User: The target is a bacterial tyrosine-type recombinase/integrase.

Target sequence: MFANGKNTPVYPHKIFTRQQINKLWQCQTTDTDLALILLYSGMRVGELLQLRRSNINLKQKYFDITTSKTKAGIRIIPIHPRILPIVERRLQKKQKYLFVDETGQPLTYAKAATQFAKAMQAIRAKHTTHDCRHTVATLLDAAGANKVARDRLLGHASNNVGDSVYTHKTLIHLRKVINLLK

Starting minibinder: MSREEFARMTEAELDRRFNELDDAIDAGDESEETLDQEYDVQDEMMEYVRRQLRREERRSSGGGRRRRR

This is the structural model for those sequences.
Amino acid sequence: MFANGKNTPVYPHKIFTRQQINKLWQCQTTDTDLALILLYSGMRVGELLQLRRSNINLKQKYFDITTSKTKAGIRIIPIHPRILPIVERRLQKKQKYLFVDETGQPLTYAKAATQFAKAMQAIRAKHTTHDCRHTVATLLDAAGANKVARDRLLGHASNNVGDSVYTHKTLIHLRKVINLLK
Amino acid sequence: MSREEFARMTEAELDRRFNELDDAIDAGDESEETLDQEYDVQDEMMEYVRRQLRREERRSSGGGRRRRR
Repeated sequence: MFANGKNTPVYPHKIFTRQQINKLWQCQTTDTDLALILLYSGMRVGELLQLRRSNINLKQKYFDITTSKTKAGIRIIPIHPRILPIVERRLQKKQKYLFVDETGQPLTYAKAATQFAKAMQAIRAKHTTHDCRHTVATLLDAAGANKVARDRLLGHASNNVGDSVYTHKTLIHLRKVINLLK
Repeated sequence: MSREEFARMTEAELDRRFNELDDAIDAGDESEETLDQEYDVQDEMMEYVRRQLRREERRSSGGGRRRRR
């Protein structure tokens, strides 16, 4: 349903507001790391939980998403400057995955959901992890991001047409797109 | 699977279901049904963990130290 007037439409999917994102940065704890990385990369939470140290190039500053079996899902995501310190800090712990449990094993989705819920509680917001990816897509569209590059960042299968446009996925072009997120 | 069916699932069942759906998506399943089910399982897991966190806060407050006096 679309409410006519000056207000935004009411949808079942909710995106993060700027105020909510700002509160995440103000509250910064280990529980907010997961939400902030999702909000500044647009990757799916499943992709984040499978992200190994070997998938992170700190010199060239990108994530190498290799968990998908499709060409569209296999992609690079530049590391946004705001989250780079978070990624660096987590990798100092000599862990094989970016997110691990207390035993050093990859974080389960259930435990990731708990960390995310604690972050939401801290900022008094009601979101799920998939809202982060919707927020990224919405913010990039609002900032005028090139649609092909945005879809490549997000791992959207652009059906038959976009799959052949390989040259638009260079790190430089994708970095310009990721940097539209503020 | 309907949202009501997910609401009856334990944390472990929701975690397993999420991984099944995520694996299907990683394997290239782009169907609206699979994507919608992954959203629904995520929503239900978030509701479950929120309930657990609220219960923990209520038990801590009920311990007397942080009661509003």

The structures and binding effects here, however plausible, are computed rather than measured.

What happens with leucine in place of Phe18 and glutamine in place of Ala27 on the binder?

Reply: Predicted binding is greatly reduced. Phe18, in helix 2, rests against the target's Val45, Gly46 and Tyr109, while the smaller leucine reaches only Tyr109. Gln27 meets target Thr70, but binder Asp22 loses its salt bridge to target Arg44. Either edit could be responsible, and the starting design remains the baseline.

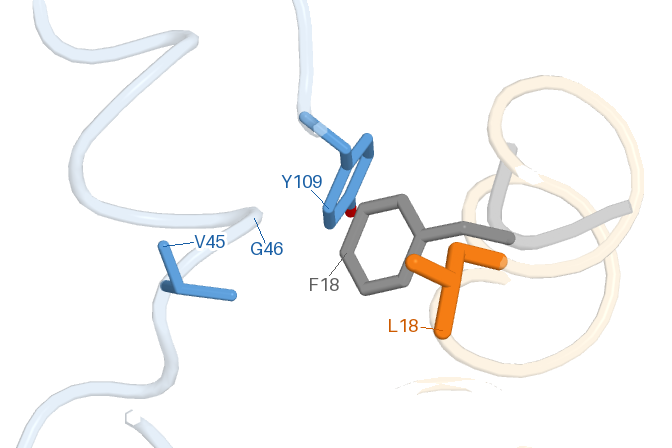
Leucine in place of Phe18 near Val45, Gly46 and Tyr109, with the old side chain gray, the new orange and target residues blue. These views use one predicted model apiece and draw its polar contacts as dashes; the description keeps to bonds found in a majority of the models.

User: In helix 3, what about aspartate in place of Glu38, serine in place of Gln42 and valine in place of Leu53?

Reply: This mutant badly underperforms in silico, with no reliable docking. In the baseline, Glu38 pairs with target Arg44, Gln42 hydrogen-bonds to Thr129 and His130, and Leu53 covers Ala117 and Lys118. Each replacement is shorter and may fall short of its partners.

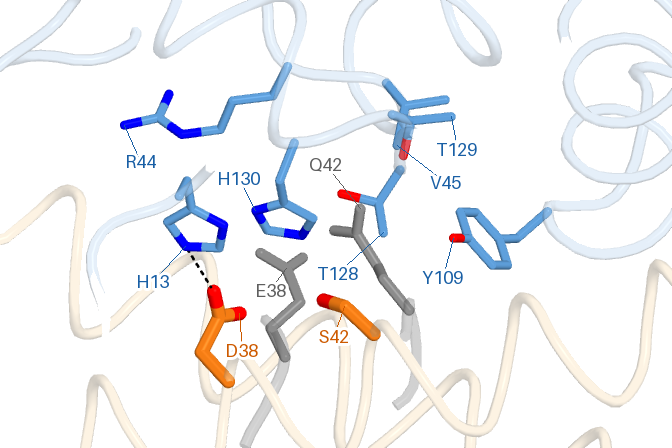
Serine in place of Gln42 and aspartate in place of Glu38, near target Arg44, Thr129 and His130.

User: Arginine in place of Phe18, with isoleucine in place of Ala27?

Reply: The pair is predicted to weaken binding sharply, and the binder cannot be placed with confidence. A charge may suit the largely nonpolar patch under Phe18 poorly, though isoleucine also adds bulk where Ala27 grazes target Lys69 and Thr70.

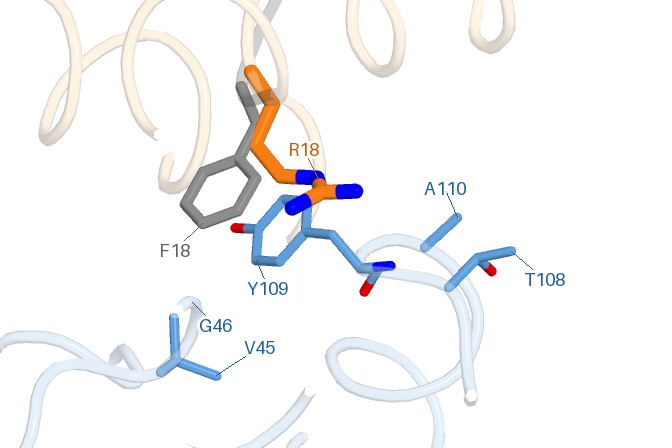
Arginine in place of Phe18, overlaid on the baseline pose by target Val45, Gly46 and Tyr109.

User: Tyrosine in place of Phe18, with lysine in place of Gln42?

Reply: These are expected to reduce affinity greatly, and no dependable pose emerges. Tyrosine keeps the ring but adds a hydroxyl, while lysine cannot accept hydrogen bonds as Gln42 can near target Thr129 and His130. Their effects cannot be separated.

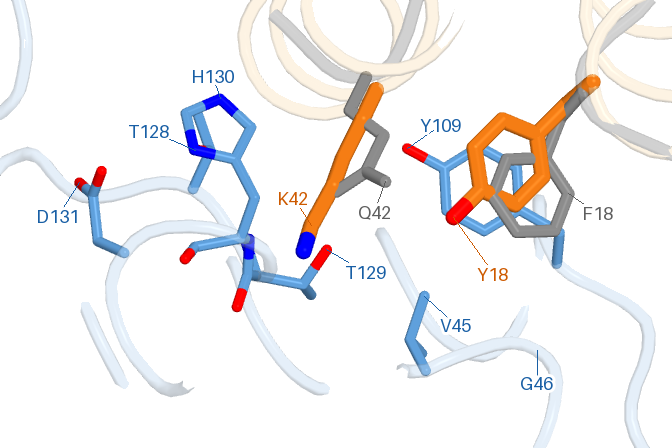
Lysine in place of Gln42 and tyrosine in place of Phe18, overlaid on the baseline pose near target Tyr109 and His130.

User: Asparagine in place of Asp15, alanine in place of Arg16 and tyrosine in place of Arg50?

Reply: Predicted binding is improved, making this the new baseline. Arg50, in helix 3, holds a positive charge near target Lys126. Tyrosine removes that repulsion, keeps the hydrogen bond to the His127 backbone and adds packing against Ala117 and Met120. That is the likeliest cause, since Asn15 preserves the bonds to the target's Tyr109 and Ala110 backbone and position 16 has no lasting contact.

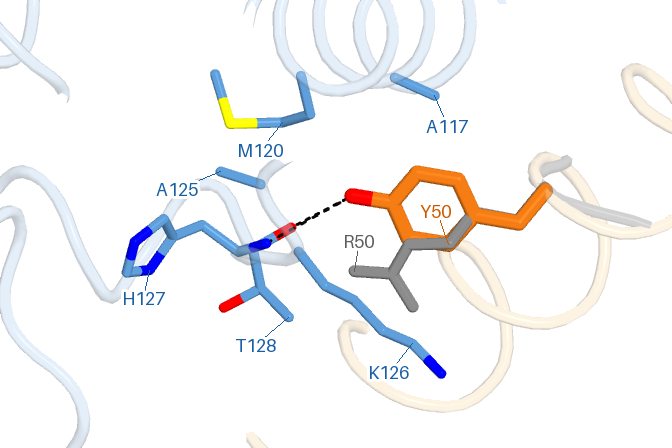
Tyrosine in place of Arg50, among target Ala117, Met120, Lys126 and His127.

User: Aspartate in place of Gln42, with glutamate in place of Arg54?

Reply: The mutant outperforms the baseline in silico and replaces it. Asp42 hydrogen-bonds to target Tyr109 and to both side chain and backbone of Thr129 and His130, a richer network than glutamine's. Glu54 forms a salt bridge with target Lys126, where arginine had no steady partner. Both may contribute.

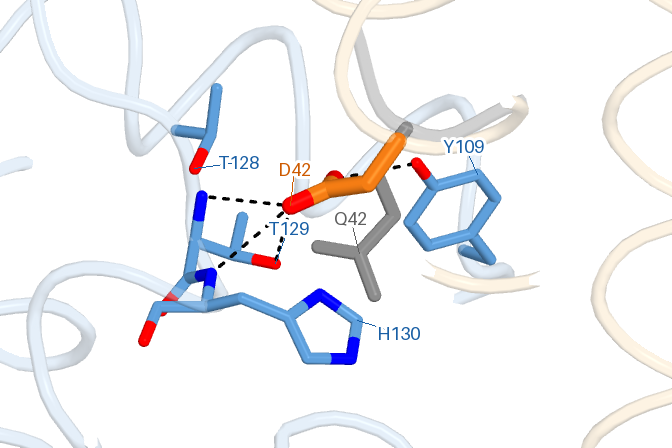
Aspartate in place of Gln42, beside target Tyr109, Thr129 and His130.

User: Leucine in place of Arg3, isoleucine in place of Glu30 and serine in place of Asp42?

Reply: Predicted binding is much reduced, with no trustworthy pose. Arg3, in helix 1, touches target Val10, and the loop residue Glu30 has no stable contact. The main suspect is serine, probably too small to reproduce the network Asp42 makes.

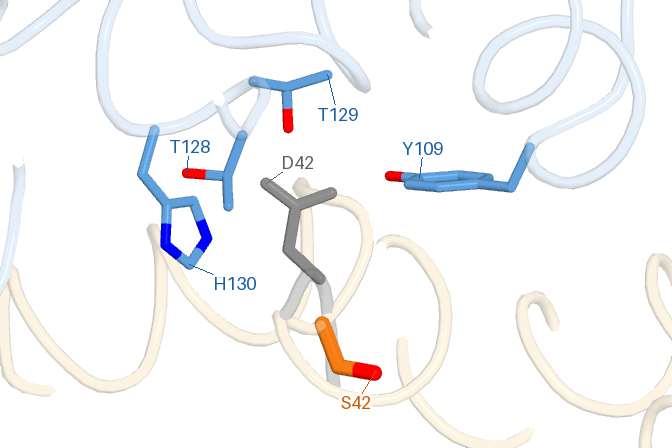
Serine in place of Asp42, near target Tyr109, Thr129 and His130.

User: Glutamate in place of Asp26, arginine in place of Glu38 and glutamate in place of Asp42?

Reply: Together they are predicted to weaken binding severely. Glu26, in helix 2, loses the links to target Arg44, Ser68 and Lys69. Arg38 gives up the hydrogen bond to His130, and Glu42 no longer bonds to Tyr109 or the His130 side chain. Length may matter as well as charge at 26 and 42.

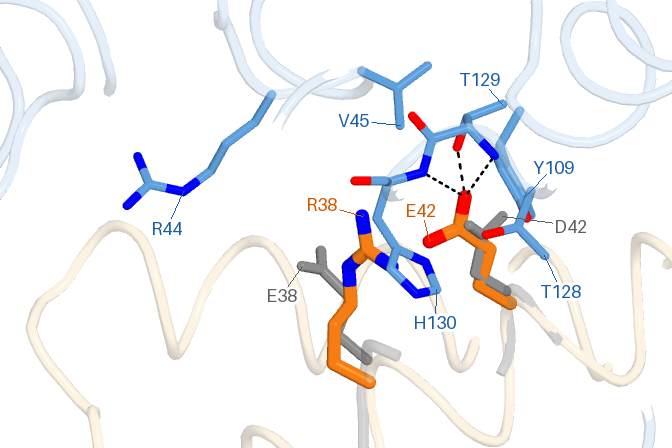
Glutamate in place of Asp42 and arginine in place of Glu38, near target Arg44, Tyr109 and His130.

User: Asparagine in place of Asp43, with lysine in place of Glu47?

Reply: Predicted binding is unchanged, so the baseline stays. Both helix 3 residues only skim the target, Asp43 at Pro9, Tyr11 and Thr128, and Glu47 at Val10. Only the light touch on Thr128 survives, but there seems little to lose.

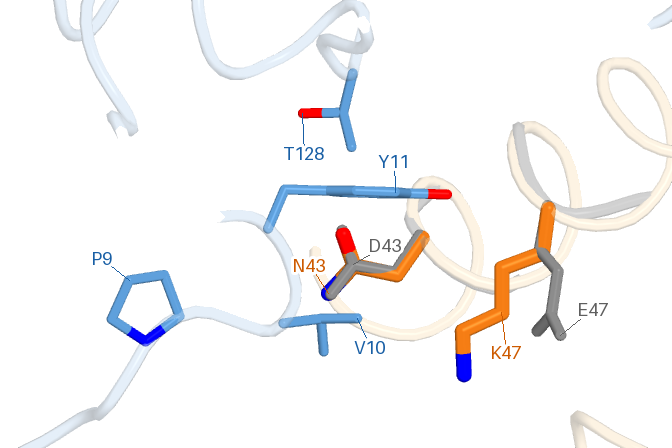
Asparagine in place of Asp43 and lysine in place of Glu47, near target Val10, Tyr11 and Thr128.

User: Asparagine in place of Asp26, with aspartate in place of Tyr39?

Reply: The mutant is level with the baseline in silico and is not kept. Asn26 trades the salt bridge with target Arg44 for a hydrogen bond and removes a repulsion from Glu47. Asp39 swaps packing on His13 and His130 for a hydrogen bond to His130, while binder Glu38 loses its own. Gains and losses may cancel.

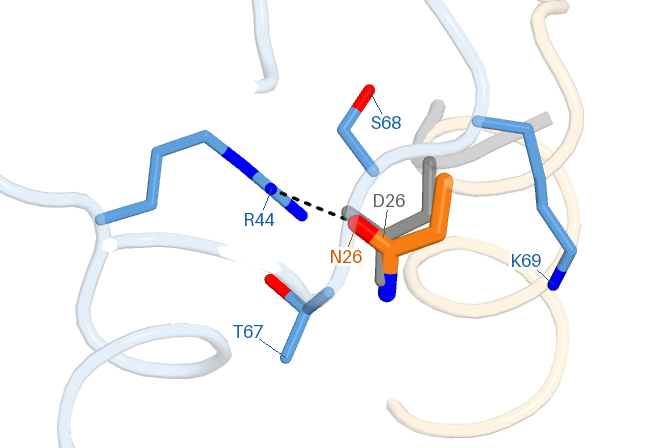
Asparagine in place of Asp26, beside target Arg44, Thr67, Ser68 and Lys69.

User: Tyrosine in place of Phe6, with histidine in place of Glu38?

Reply: This pair is expected to enhance affinity and becomes the baseline. Position 6, in helix 1, makes no steady contact either way, and His38 packs and hydrogen-bonds with target His130 just as glutamate does. Binder Asp43 settles against Thr128, but the contacts do not clearly explain the gain.

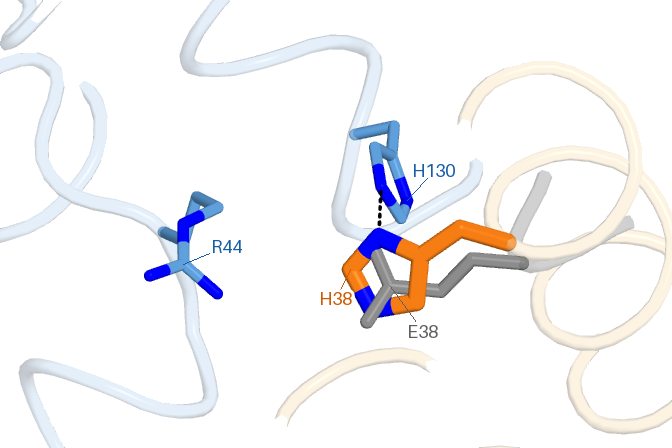
Histidine in place of Glu38, near target Arg44 and His130.

User: Lysine in place of Asn15, with glutamine in place of Phe18?

Reply: Predicted binding is drastically reduced, and the pose is uncertain. Lysine probably cannot copy the bonds from Asn15 to the target's Tyr109 and Ala110 backbone, and glutamine offers no ring to Val45 and Tyr109.

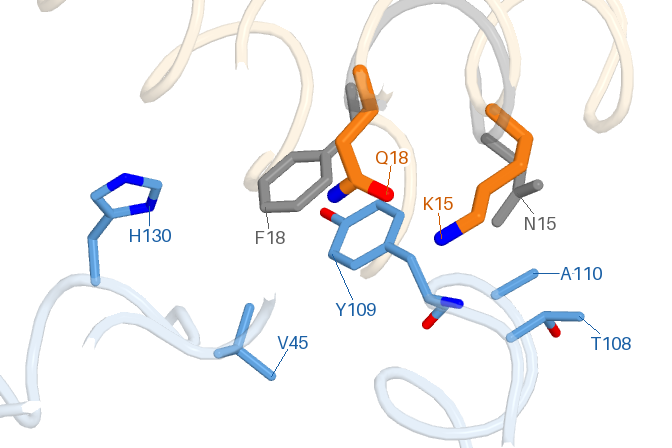
Lysine in place of Asn15 and glutamine in place of Phe18, overlaid on the baseline pose near target Val45, Tyr109 and Ala110.

User: Alanine in place of Glu32, with glutamine in place of His38?

Reply: Expected affinity is about the same, and the baseline stands. Position 32, in helix 3, stays clear of the target. Gln38 lets go of target His130 and binder Asp43 leaves Thr128, so those contacts look dispensable.

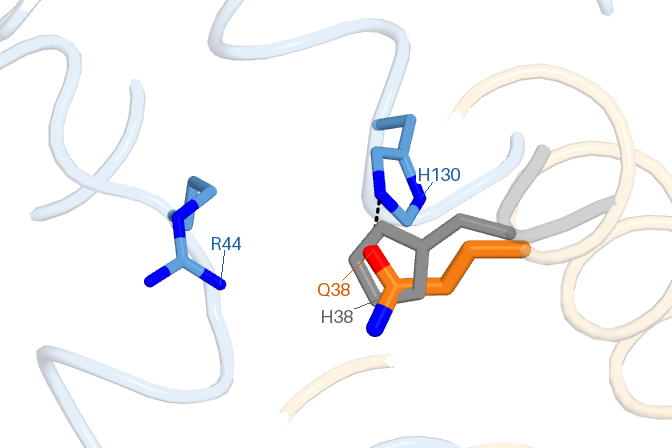
Glutamine in place of His38, near target Arg44 and His130.

User: Methionine in place of Glu30, with tryptophan in place of Met45?

Reply: This mutant underperforms heavily in silico, with no credible docked structure. Glu30 only brushes target Ala157 and Ser158, whereas Met45, in helix 3, lies against Tyr109 and Ala110. A bulky, rigid tryptophan may not fit there.

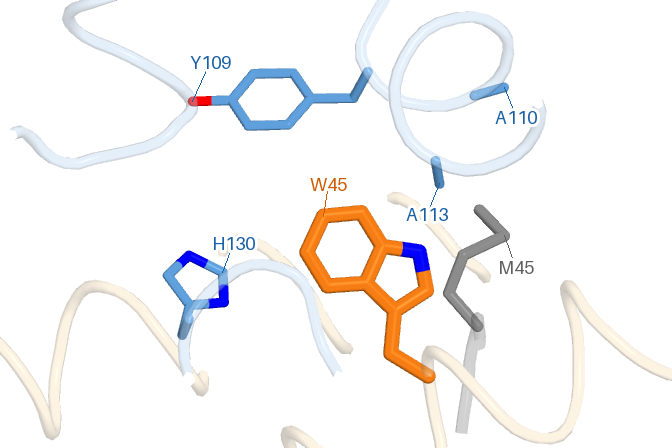
Tryptophan in place of Met45, by target Tyr109, Ala110 and Ala113.

User: Leucine in place of Glu30, alanine in place of Glu32 and phenylalanine in place of Tyr50?

Reply: Predicted binding is essentially unchanged, so nothing carries forward. Positions 30 and 32 remain peripheral. Phe50 loses the hydrogen bond to target His127 but still covers Ala117, Met120 and Lys126, suggesting that the ring matters more than the hydroxyl.

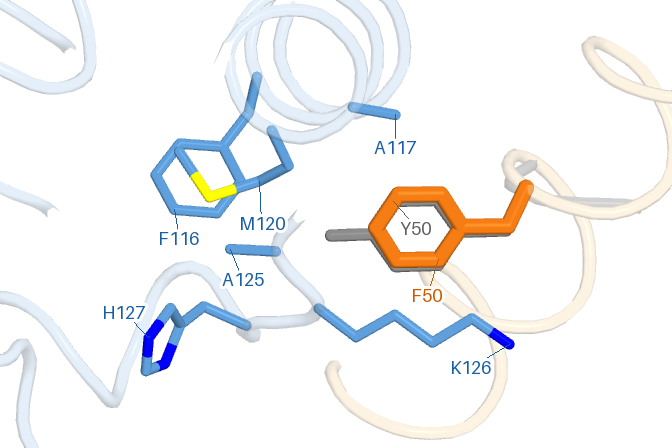
Phenylalanine in place of Tyr50, among target Ala117, Met120, Lys126 and His127.

User: Asparagine in place of Asp22, with serine in place of Asp36?

Reply: These are predicted to leave binding about the same and are not adopted. Target Arg44 loses its salt bridges with binder residues 22 and 26 and its packing with Ile25, while Ser36 merely grazes target Tyr11. The Arg44 contacts therefore seem secondary.

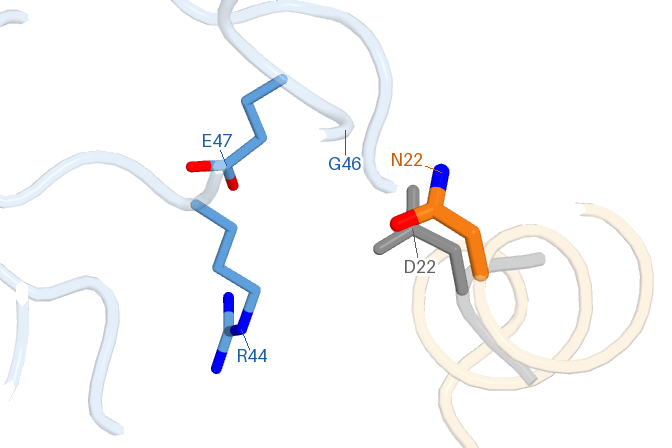
Asparagine in place of Asp22, near target Arg44, Gly46 and Glu47.

User: Methionine in place of Phe18, phenylalanine in place of Met46 and tryptophan in place of Tyr50?

Reply: The combination is expected to reduce affinity steeply. The pose shifts: Met18 loses target Val45, Phe46 loses Ala113, and Trp50 retains only Ala117. Asp42 also drops its bond to the Thr129 backbone. The larger rings may push helix 3 out of position.

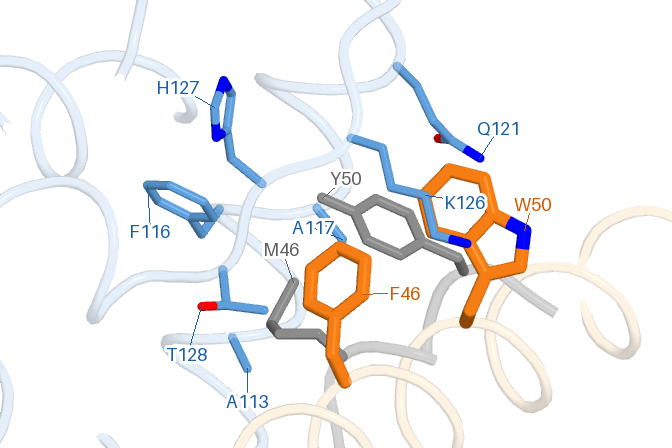
Phenylalanine in place of Met46 and tryptophan in place of Tyr50, near target Ala113, Ala117 and Lys126.

User: Which design is best overall?

Reply: The baseline carrying Tyr6, Asn15, Ala16, His38, Asp42, Tyr50 and Glu54. It far outperforms the start in silico, with a confidently modelled interface, although the Glu54 salt bridge is absent from it.

Final sequence: MSREEYARMTEAELNARFNELDDAIDAGDESEETLDQHYDVDDEMMEYVYRQLEREERRSSGGGRRRRR

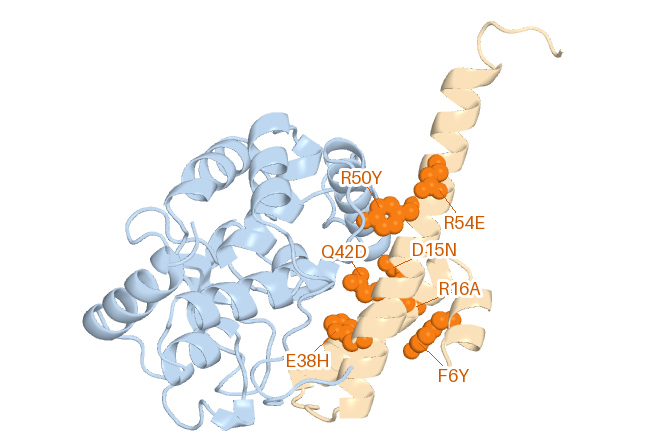
The final complex, target pale blue and binder pale orange, with side chains that differ from the start as orange spheres.

User: What does this target want from a binder?

Reply: The predictions favor aspartate at binder position 42, bonding to target Tyr109, Thr129 and His130, and tyrosine or phenylalanine at 50, over Ala117, Met120 and Lys126. They also favor keeping Phe18 against Val45 and Tyr109, asparagine or aspartate at 15 for the target backbone, and flexible methionines at 45 and 46. Positions 22, 30, 32, 43 and 47 look more tolerant.

They disfavor replacing Phe18, putting serine, lysine or glutamate at 42, and putting bulkier rings at 45, 46 or 50. Every mutant combines edits, so each of these single-position preferences is an inference.